The target was the Bacteriophage T5 Orf172 DNA-binding domain-containing protein from Alphaproteobacteria.

Target sequence: MPKIFFTYVWGPPGDPCWPLTFGSKAARTQAKKALSEGDYVFTVGTKGEPTTAAYRGRVLGLYQVSSLEVNTVDYINQIETSGITERAASEFPYALHPISVWEITSADNVFSRLVGPLTGAHHLRAQSTVVELDPGASAPLLALERRPVTLAEPKTLLGRGLVAQKNSKLAPKHEGEFRGRFGDHAVWFVYALALKDQRGRDLAFKIGYANDPAIRLAAYQAPMAAEVTGLTWDLALKQPTGSEDEARRIEQALLAHFAKHRLASNGEIIKGPSQSDIMSTMAVILRKN

Starting binder: MISKKDLLEVYVDIDGIILQSIFRKDEEGLKKLREFVKKFIDDADYIYAIDYKGNIKFLKKKD

Predicted structure:
Amino acid sequence: MPKIFFTYVWGPPGDPCWPLTFGSKAARTQAKKALSEGDYVFTVGTKGEPTTAAYRGRVLGLYQVSSLEVNTVDYINQIETSGITERAASEFPYALHPISVWEITSADNVFSRLVGPLTGAHHLRAQSTVVELDPGASAPLLALERRPVTLAEPKTLLGRGLVAQKNSKLAPKHEGEFRGRFGDHAVWFVYALALKDQRGRDLAFKIGYANDPAIRLAAYQAPMAAEVTGLTWDLALKQPTGSEDEARRIEQALLAHFAKHRLASNGEIIKGPSQSDIMSTMAVILRKN
Amino acid sequence: MISKKDLLEVYVDIDGIILQSIFRKDEEGLKKLREFVKKFIDDADYIYAIDYKGNIKFLKKKD
């Protein structure tokens, strides 16, 4: 039987929704120890600033949680409708990925009226982590009307990879169920292909940008005749960007940085720099924004 | 073209900026991975590898 918990938050989950957030790694670790996969957490607006007056003391959301640790900042650029600011992400940087999330739609949602009195220790603990409710205390909460909300996709490859791995353990029950893909369409990448000899040593790198670097890799590899030449192209770097224009600008910045290493026969190929050198330059370019 | 099962996708997270690199699992590839990790370990919040099945191994955790 799933357990029922509550915690305090600054606002509703939004649509697309926030993950379940915590102010410290220790608080998240404590929550993970208390929660089992698929347990439920009701979110309740705190009674003071910065919580909007309309949310204070009210049941705002219901999370069905997983043990998957994620970073709040991975979700922030995809939650414009929630009204939650970057301040919330900076103050609650640690999170758990939800399985399902609902926004509470019942107008009669005042937490203290539904649950009755709790101890000061329960309220204080719920400010930082999750607090389990007895079945009697949770029954009125389970009767609240609610609508499902869309889970925000993590913006980073780390977040997408972790969620995809988690989702692959939840096998689809029928045709059309989720298969672990997030926001791949219209994503533009800066990529590097490594030309490798028979020992796997890097001879050169081709810098490019594309919607699908794997197609570009295949196009470079097909004429290589690797069985004869002993040479292969590998995809060595694959960096998502916000647009085709951004991907092109980053590619151009990389090629400009390595200008002295560009081949006369093909200015998109560089020789001499290592994979790590390319990645270090990429890090500098991306941090300049 | 090398098979996906012989590759590791390796990610470096620096303040939410995620860098992705890909290495072969062979001796030369793992040598390059070790050199790569050394270069970023002081600046990165996380370094992790994902294999072709989606299994994640953390090479550094900020913890």
């Amino acid at each position: 039987m799933p357990k029922i918990f509550f915690t305090y938050v600054w606002g509703p989950p939004g649509d697309p929704c926030w993950p379940l957030t915590f102010g410290s790694k220790a608080a998240r670790t404590q929550a993970k120890k208390a929660l089992s996969e698929g347990d439920y957490v009701f979110t309740v607006g705190t009674k003071g600033e910065p919580t909007t007056a309309a949310y204070r003391g009210r049941v705002l959301g219901l999370y069905q949680v997983s043990s998957l640790e994620v970073n709040t900042v991975d979700y922030i650029n995809q939650i414009e409708t929630s009204g939650i600011t970057e301040r919330a992400a900076s103050e609650f940087p640690y999170a758990l990925h939800p399985i399902s999330v609902w926004e509470i739609t019942s107008a009669d949602n005042v937490f203290s009226r539904l649950v009755g009195p709790l101890t000061g220790a329960h309220h204080l603990r719920a400010q930082s982590t999750v607090v389990e409710l007895d079945p009697g205390a949770s029954a009125p909460l389970l009767a609240l009307e609610r609508r499902p909300v869309t889970l925000a996709e993590p913006k980073t490859l780390l977040g997408r990879g972790l969620v995809a791995q988690k989702n692959s353990k939840l096998a689809p029950k029928h045709e059309g169920e989720f298969r672990g893909r997030f926001g791949d369409h219209a994503v533009w990448f800066v990529y590097a292909l490594a030309l490798k000899d028979q020992r796997g040593r890097d001879l050169a790198f081709k810098i490019g940008y594309a919607n699908d670097p794997a197609i570009r890799l295949a196009a470079y590899q097909a004429p290589m005749a690797a069985e004869v030449t002993g040479l292969t192209w590998d995809l060595a770097l694959k960096q998502p960007t916000g647009s085709e224009d951004e991907a092109r600008r980053i590619e151009q910045a990389l090629l400009a940085h390595f200008a002295k290493h560009r081949l006369a026969s093909n200015g998109e190929i560089i020789k001499g720099p290592s994979q790590s050198d390319i990645m270090s330059t990429m890090a500098v370019i991306l941090r300049k924004n | 073209m090398i098979s996906k099962k012989d590759l590791l996708e390796v990610y470096v997270d620096i303040d939410g900026i995620i860098l992705q690199s890909i290495f072969r699992k062979d001796e030369e590839g793992l040598k390059k991975l070790r050199e790569f990790v050394k270069k970023f370990i002081d600046d990165a919040d996380y370094i992790y590898a994902i294999d072709y099945k989606g299994n994640i191994k953390f090479l550094k955790k900020k913890d």

All structures and outcomes described here were predicted by computation, and none was measured.

The first candidate put leucine in place of the binder's Ile22, lysine in place of Arg24, phenylalanine in place of Tyr48 and isoleucine in place of Gly54. Predicted affinity fell sharply from that of the starting binder, which remained the reference. No reliable binding mode emerged. In the binder's second strand, Ile22 had paired backbones with target Ala236, while Arg24 had hydrogen-bonded to target Thr232 and formed a salt bridge with Asp234. The other positions had contributed little contact, but no single substitution could be blamed.

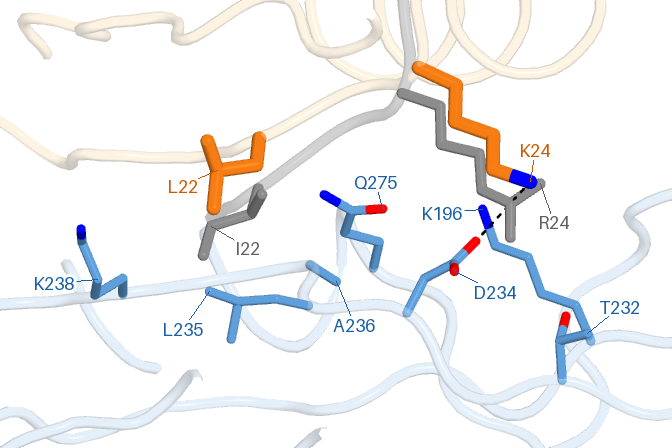
Leucine in place of Ile22 and lysine in place of Arg24 near target Thr232, Asp234 and Ala236, with old side chains gray, new ones orange and target residues blue. In every panel, a dashed line is a polar contact in that particular model; the discussion ignores those that don't recur across predictions.

Alanine in place of Leu19, also in the second strand, was predicted to be strongly deleterious. The leucine had rested against Met279, Met282 and Ala283 on a target helix, and without it the binder could not be placed with confidence. A methyl group was probably too small to cover this hydrophobic patch.

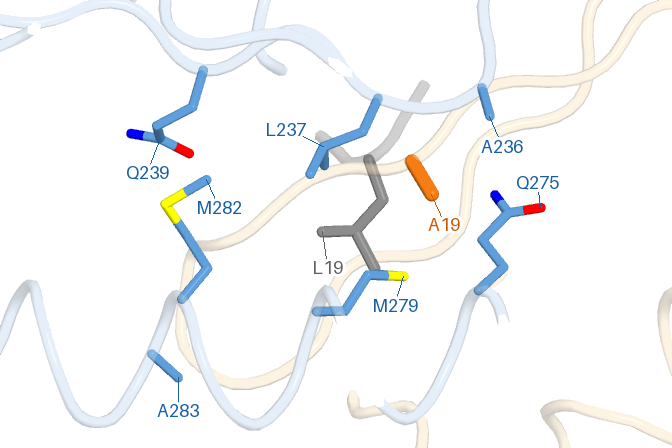
Alanine in place of Leu19, with target Met279, Met282 and Ala283.

Valine in place of Ile56, in the fourth strand, was expected to enhance affinity and became part of the reference. The isoleucine had made no lasting contact. In an adjusted pose, the valine met target Pro172 and Phe178 and formed a backbone hydrogen bond with Gly176. Binder Tyr11, Tyr48 and Ile50 also gained contacts, while Met1 and Ser21 lost some. The shorter side chain may have let this side of the sheet settle against the target.

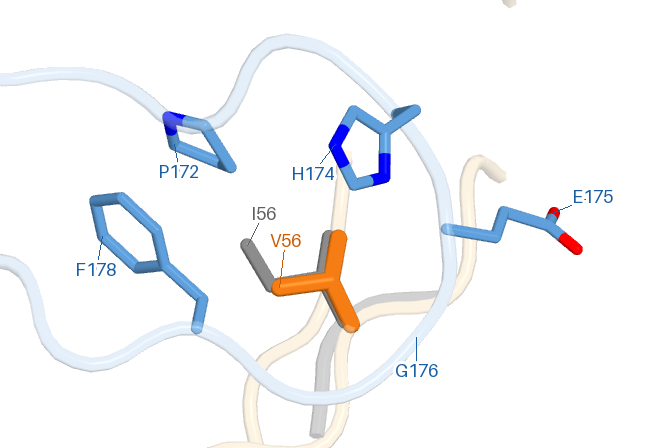
Valine in place of Ile56, with the old binder overlaid on the new pose, near target Pro172, Gly176 and Phe178.

A candidate with isoleucine in place of Tyr48 and methionine in place of Gly54 came out behind in the prediction. Tyr48, in the third strand, had touched target Pro172, and Gly54, in the fourth, had paired backbones with target Phe178. Neither replacement held a contact, and the repositioned binder lost those of Ile50 and Val56 with this patch. Either removing the ring or crowding the glycine site could have been responsible.

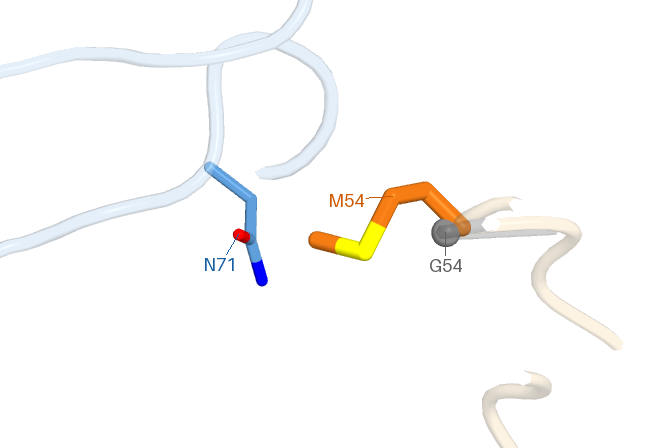
Methionine in place of Gly54, with the old binder overlaid on the new pose, near target Asn71.

With tyrosine in place of Arg24, predicted affinity dropped steeply. The model found no dependable pose. A neutral ring could not reproduce the arginine's salt bridge with target Asp234, which had apparently been worth the cost of lying near the target's positively charged Lys196.

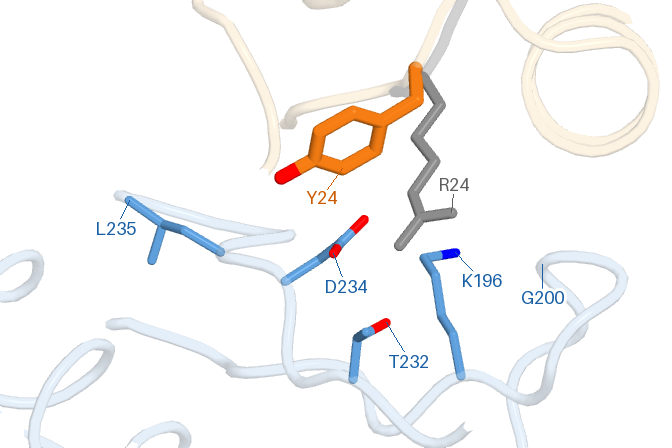
Tyrosine in place of Arg24, overlaid on the reference pose, with target Lys196, Thr232 and Asp234.

Alanine in place of Ile14, in the first strand, was expected to hurt badly. The isoleucine had leaned on target Arg287, whose long aliphatic stem can accommodate a hydrophobic partner, and the alanine version had no well-defined placement. So large an effect from a modest contact suggested that Ile14 might also support the binder's own fold.

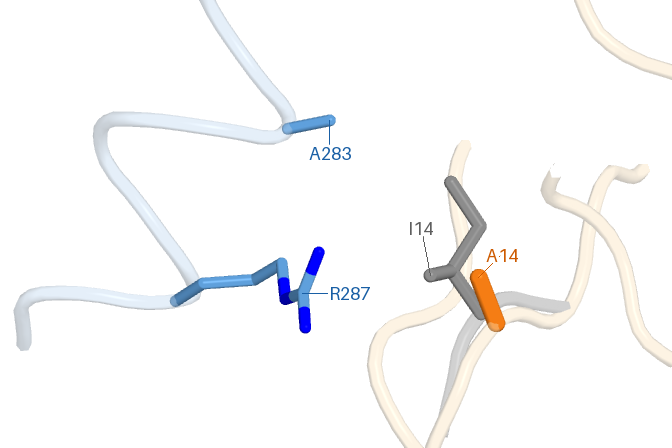
Alanine in place of Ile14, overlaid on the reference pose, with target Ala283 and Arg287.

Alanine in place of Val56 was expected to reduce affinity. The valine's contacts with target Pro172, Gly176 and Phe178 disappeared as the binder moved, along with contacts made by binder Tyr11, Tyr48 and Ile50. Since valine had also outperformed isoleucine, the site seemed to prefer an intermediate size.

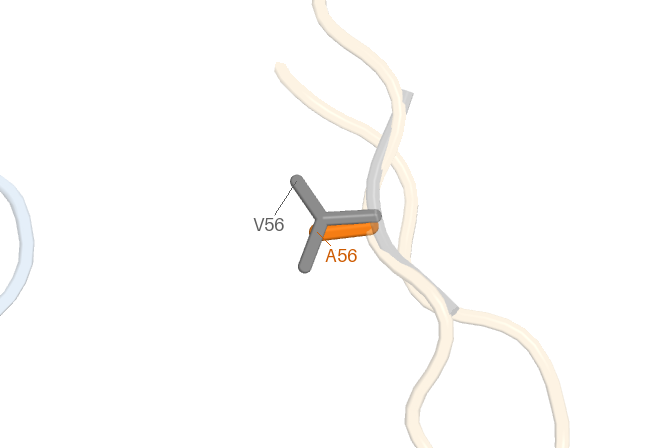
Alanine in place of Val56, with the old binder overlaid on the new pose and no target residue near enough to draw.

Histidine in place of Asn55 together with tyrosine in place of Phe58, both in the fourth strand, was predicted to be deleterious. Phe58 had lain along target Lys173, His174 and Glu175, while Asn55 had only grazed Gly176 and Glu177. Neither new residue stayed engaged, and the binder again drew away from target Pro172 and Phe178. That patch seemed easily disrupted, though the two effects could not be separated.

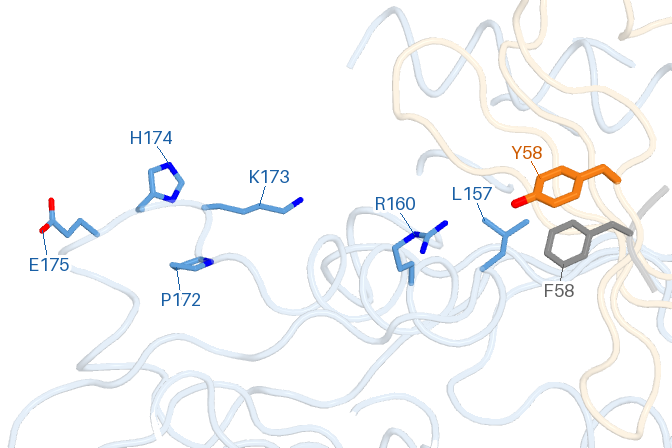
Tyrosine in place of Phe58, with target Lys173, His174 and Glu175.

The next candidate carried valine in place of Ile18, glutamate in place of Gln20, asparagine in place of Lys32 and leucine in place of Phe36. Predicted affinity rose, and all four entered the reference. In the second strand, positions 18 and 20 kept their backbone hydrogen bonds to target Gln239; Val18 gave up target Phe182, and Glu20 exchanged target Lys238 for Pro240. In the binder's helix, Asn32 hydrogen-bonded to target Asp202, which the lysine had only brushed, and Leu36 kept target Met279 but not Ser276. As the pose changed, binder Phe40 reached target Ala283, and Ser21 traded hydrogen bonds for contact with Met279. A closer fit to the target helix was plausible, but the credit belonged to the set.

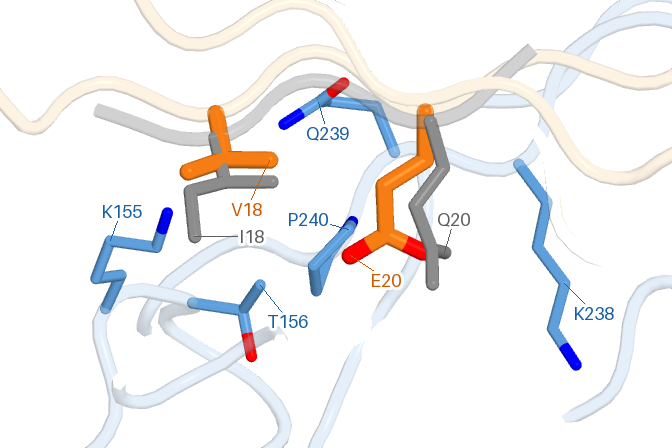
Glutamate in place of Gln20 and valine in place of Ile18, with the old binder overlaid on the new pose, near target Lys238, Gln239 and Pro240.

Arginine in place of Ile17 with lysine in place of Glu28 came out far behind in the prediction. Position 17, in the second strand, kept target Leu286 but lost Arg287, and position 28, in the helix, kept target Gly200 but lost Arg201. Each substitution had introduced a positive charge beside a target arginine, so repulsion was a likely cause. Binder Ile14 and Glu20 also lost contacts in the altered pose.

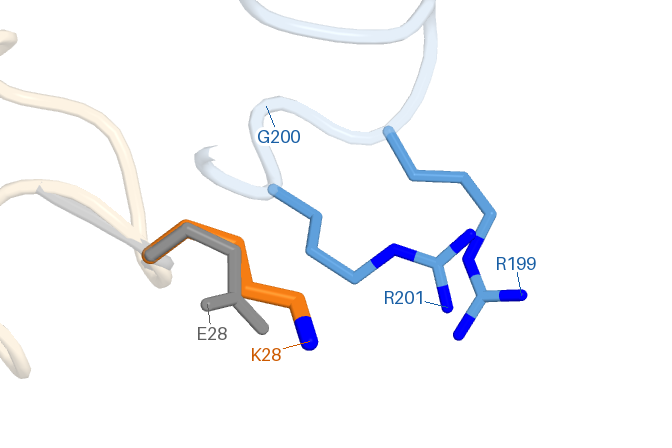
Lysine in place of Glu28, with the old binder overlaid on the new pose, near target Arg199, Gly200 and Arg201.

Leucine in place of Asp13, in the first strand, was predicted to be neutral and was not retained. The aspartate had lacked a consistent partner, and the leucine only skimmed target Asn77 and Thr156. A change in pose brought salt bridges from binder Glu9 to target Lys25 and from binder Asp15 to target Arg287, without a net benefit.

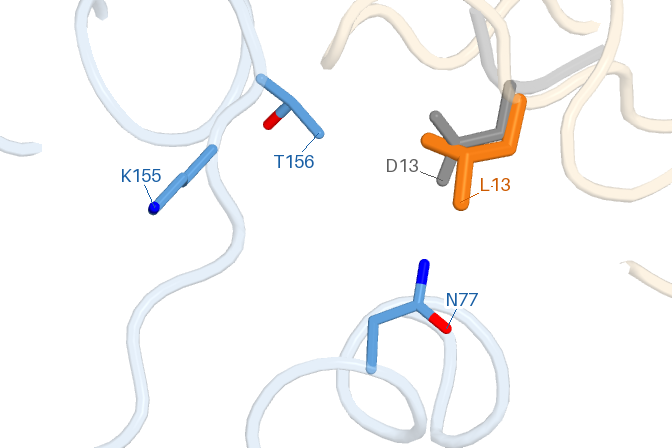
Leucine in place of Asp13, with target Asn77, Lys155 and Thr156.

Another candidate combined alanine in place of Leu19, aspartate in place of Glu20, lysine in place of Arg24 and phenylalanine in place of Lys53. It was expected to reduce affinity greatly. No convincing complex formed. Lys53, in a loop, had been free of the target, but the other substitutions all altered the contacting second strand. Removing Leu19 from target Met282 and Ala283 may have been enough, given its earlier effect alone.

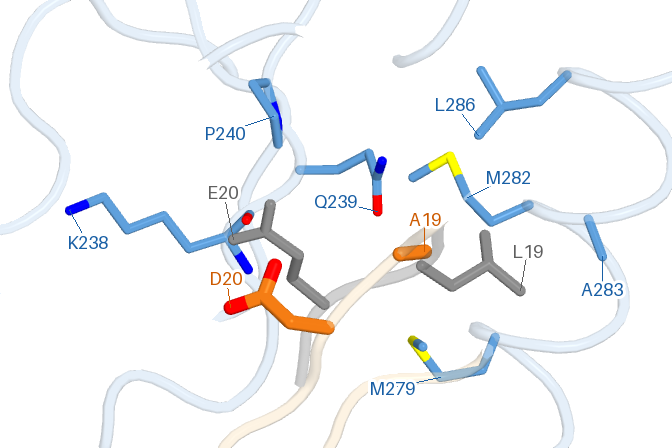
Aspartate in place of Glu20 and alanine in place of Leu19, overlaid on the reference pose, with target Gln239, Pro240, Met282 and Ala283.

With glutamine in place of Val18 and serine in place of Phe40, predicted affinity fell. Gln18 added a hydrogen bond to target Asn71 and contact with Thr156. However, Phe40 in the binder's helix had covered target Met279, Ser280 and Ala283, and serine scarcely reached Met279. The binder moved, losing contacts at Glu20 and Ser21 and bringing its Asp13 near target Asp74. Lost hydrophobic coverage may have outweighed the polar gain.

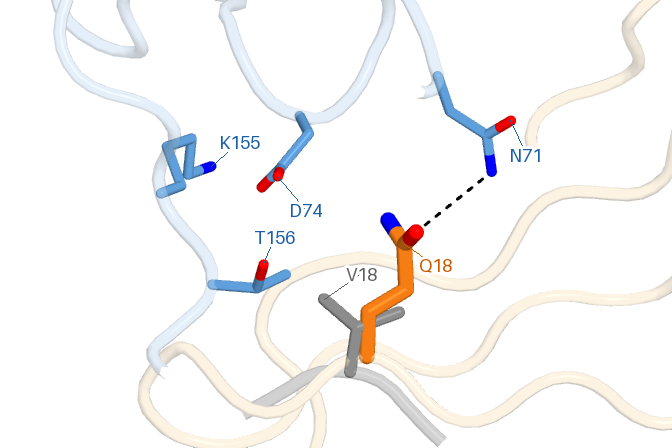
Glutamine in place of Val18, with target Asn71, Asp74, Lys155 and Thr156.

Asparagine in place of Asp26 and leucine in place of Glu35 were together predicted to be highly deleterious. Loop position 26 had no regular target partner before or after, and helix position 35 lost only a glancing contact with target Ser276. The pose changed, but the contacts did not explain the size of the loss.

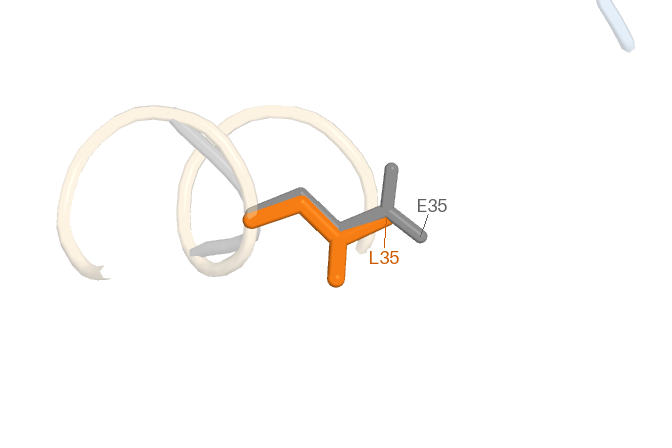
Leucine in place of Glu35, with the old binder overlaid on the new pose and no target residue within drawing range.

Tyrosine in place of Phe23 with serine in place of Asp63 was expected to help, and this candidate became the reference. Tyr23, in the second strand, lay against target Gln275 as the phenylalanine had, and the terminal residue stayed clear of the target. The gains appeared elsewhere: binder Asn55 hydrogen-bonded to target Tyr94, and binder Phe58 met target Ser90. Any benefit from either substitution therefore seemed indirect.

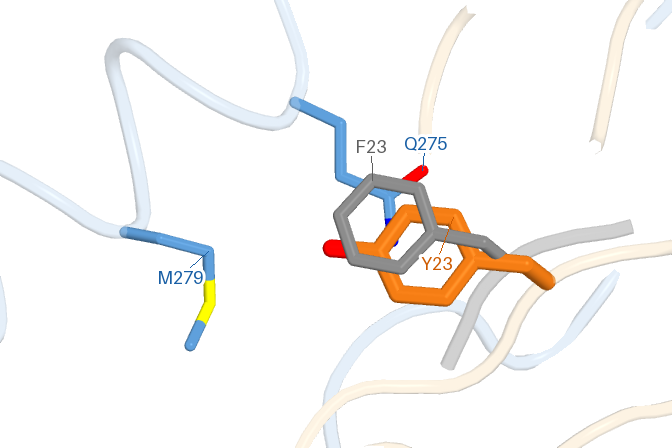
Tyrosine in place of Phe23, with target Gln275 and Met279.

Lysine in place of Arg24, now on its own, lowered predicted affinity sharply. It preserved the salt bridge with target Asp234 but lost the hydrogen bond to Thr232 and the contact with Lys196; binder Asn55 also released target Tyr94. With both lysine and tyrosine disfavored, the site appeared to need arginine's combination of charge, reach and a broad hydrogen-bonding group.

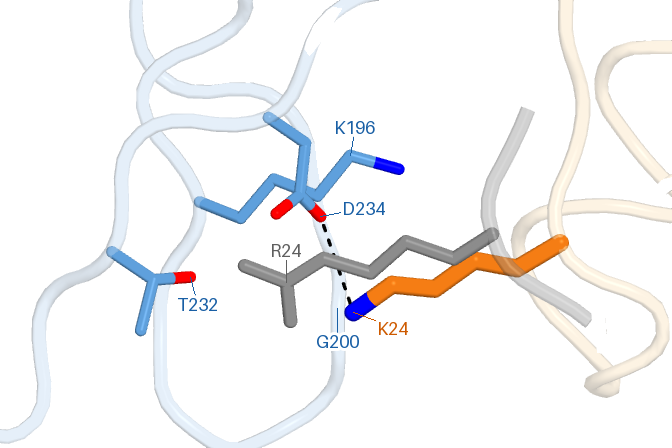
Lysine in place of Arg24, with target Lys196, Thr232 and Asp234.

A further candidate had valine in place of Glu35, arginine in place of Lys39, serine in place of Lys53 and tyrosine in place of Lys61. It came out behind in the prediction. In the helix, position 35 remained marginal, while Arg39 kept the salt bridge with target Asp277 and added hydrogen bonds to Ser276 and Ser280. In the loops, Ser53 lost a backbone hydrogen bond to target Lys25, and Tyr61 left target Ser90 for Leu162. Binder Asp13, Tyr46 and Tyr48 also lost partners as Tyr46 and Phe58 moved toward target Leu158. This rearrangement may have cost more than the arginine supplied.

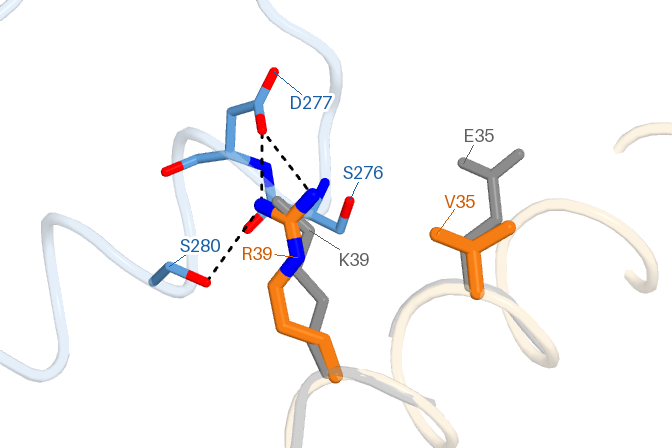
Arginine in place of Lys39 and valine in place of Glu35, with the old binder overlaid on the new pose, near target Ser276, Asp277 and Ser280.

The best design carried the substitutions to Val18, Glu20, Tyr23, Asn32, Leu36, Val56 and Ser63. It had a confidently modelled interface and came out far ahead of the starting binder in the prediction.

Final binder: MISKKDLLEVYVDIDGIVLESIYRKDEEGLKNLRELVKKFIDDADYIYAIDYKGNVKFLKKKS

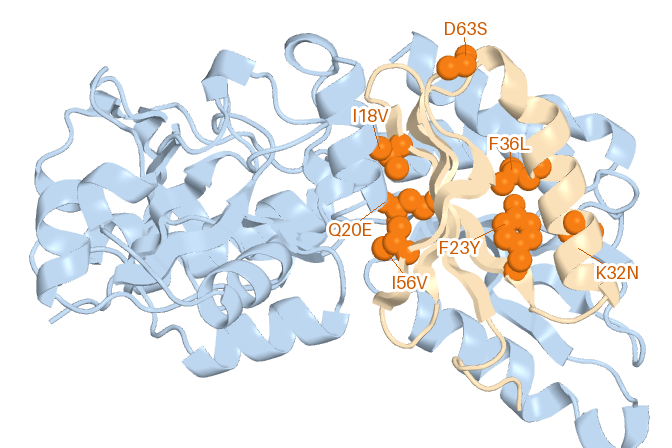
The final complex, with the target pale blue, the binder pale orange and the side chains that differ from the start as orange spheres.

The predictions favored a binder whose second strand ran along the target's strand, with backbone hydrogen bonds from Val18 and Glu20 to target Gln239 and from Ile22 to target Ala236. Single substitutions gave the clearest side-chain preferences: arginine at binder position 24 for target Thr232 and Asp234, leucine rather than alanine at 19 for target Met282 and Ala283, and isoleucine rather than alanine at 14 beside target Arg287. Evidence from combined substitutions also supported hydrophobic residues at binder positions 17, 36 and 40 along the same target helix. At the edges, binder Asn32 and Lys39 supplied polar partners for target Asp202 and Asp277.

Valine was favored at binder position 56, although the fourth strand's partners were less certain, having moved from the region of target Pro172 to that of Ser90, Pro93 and Tyr94. The predictions argued against shrinking the hydrophobic anchors, treating lysine as equivalent to Arg24, adding positive charges beside target Arg201 and Arg287 together, or assuming that residues with little contact, such as binder Asp26 and Glu35, could be changed freely.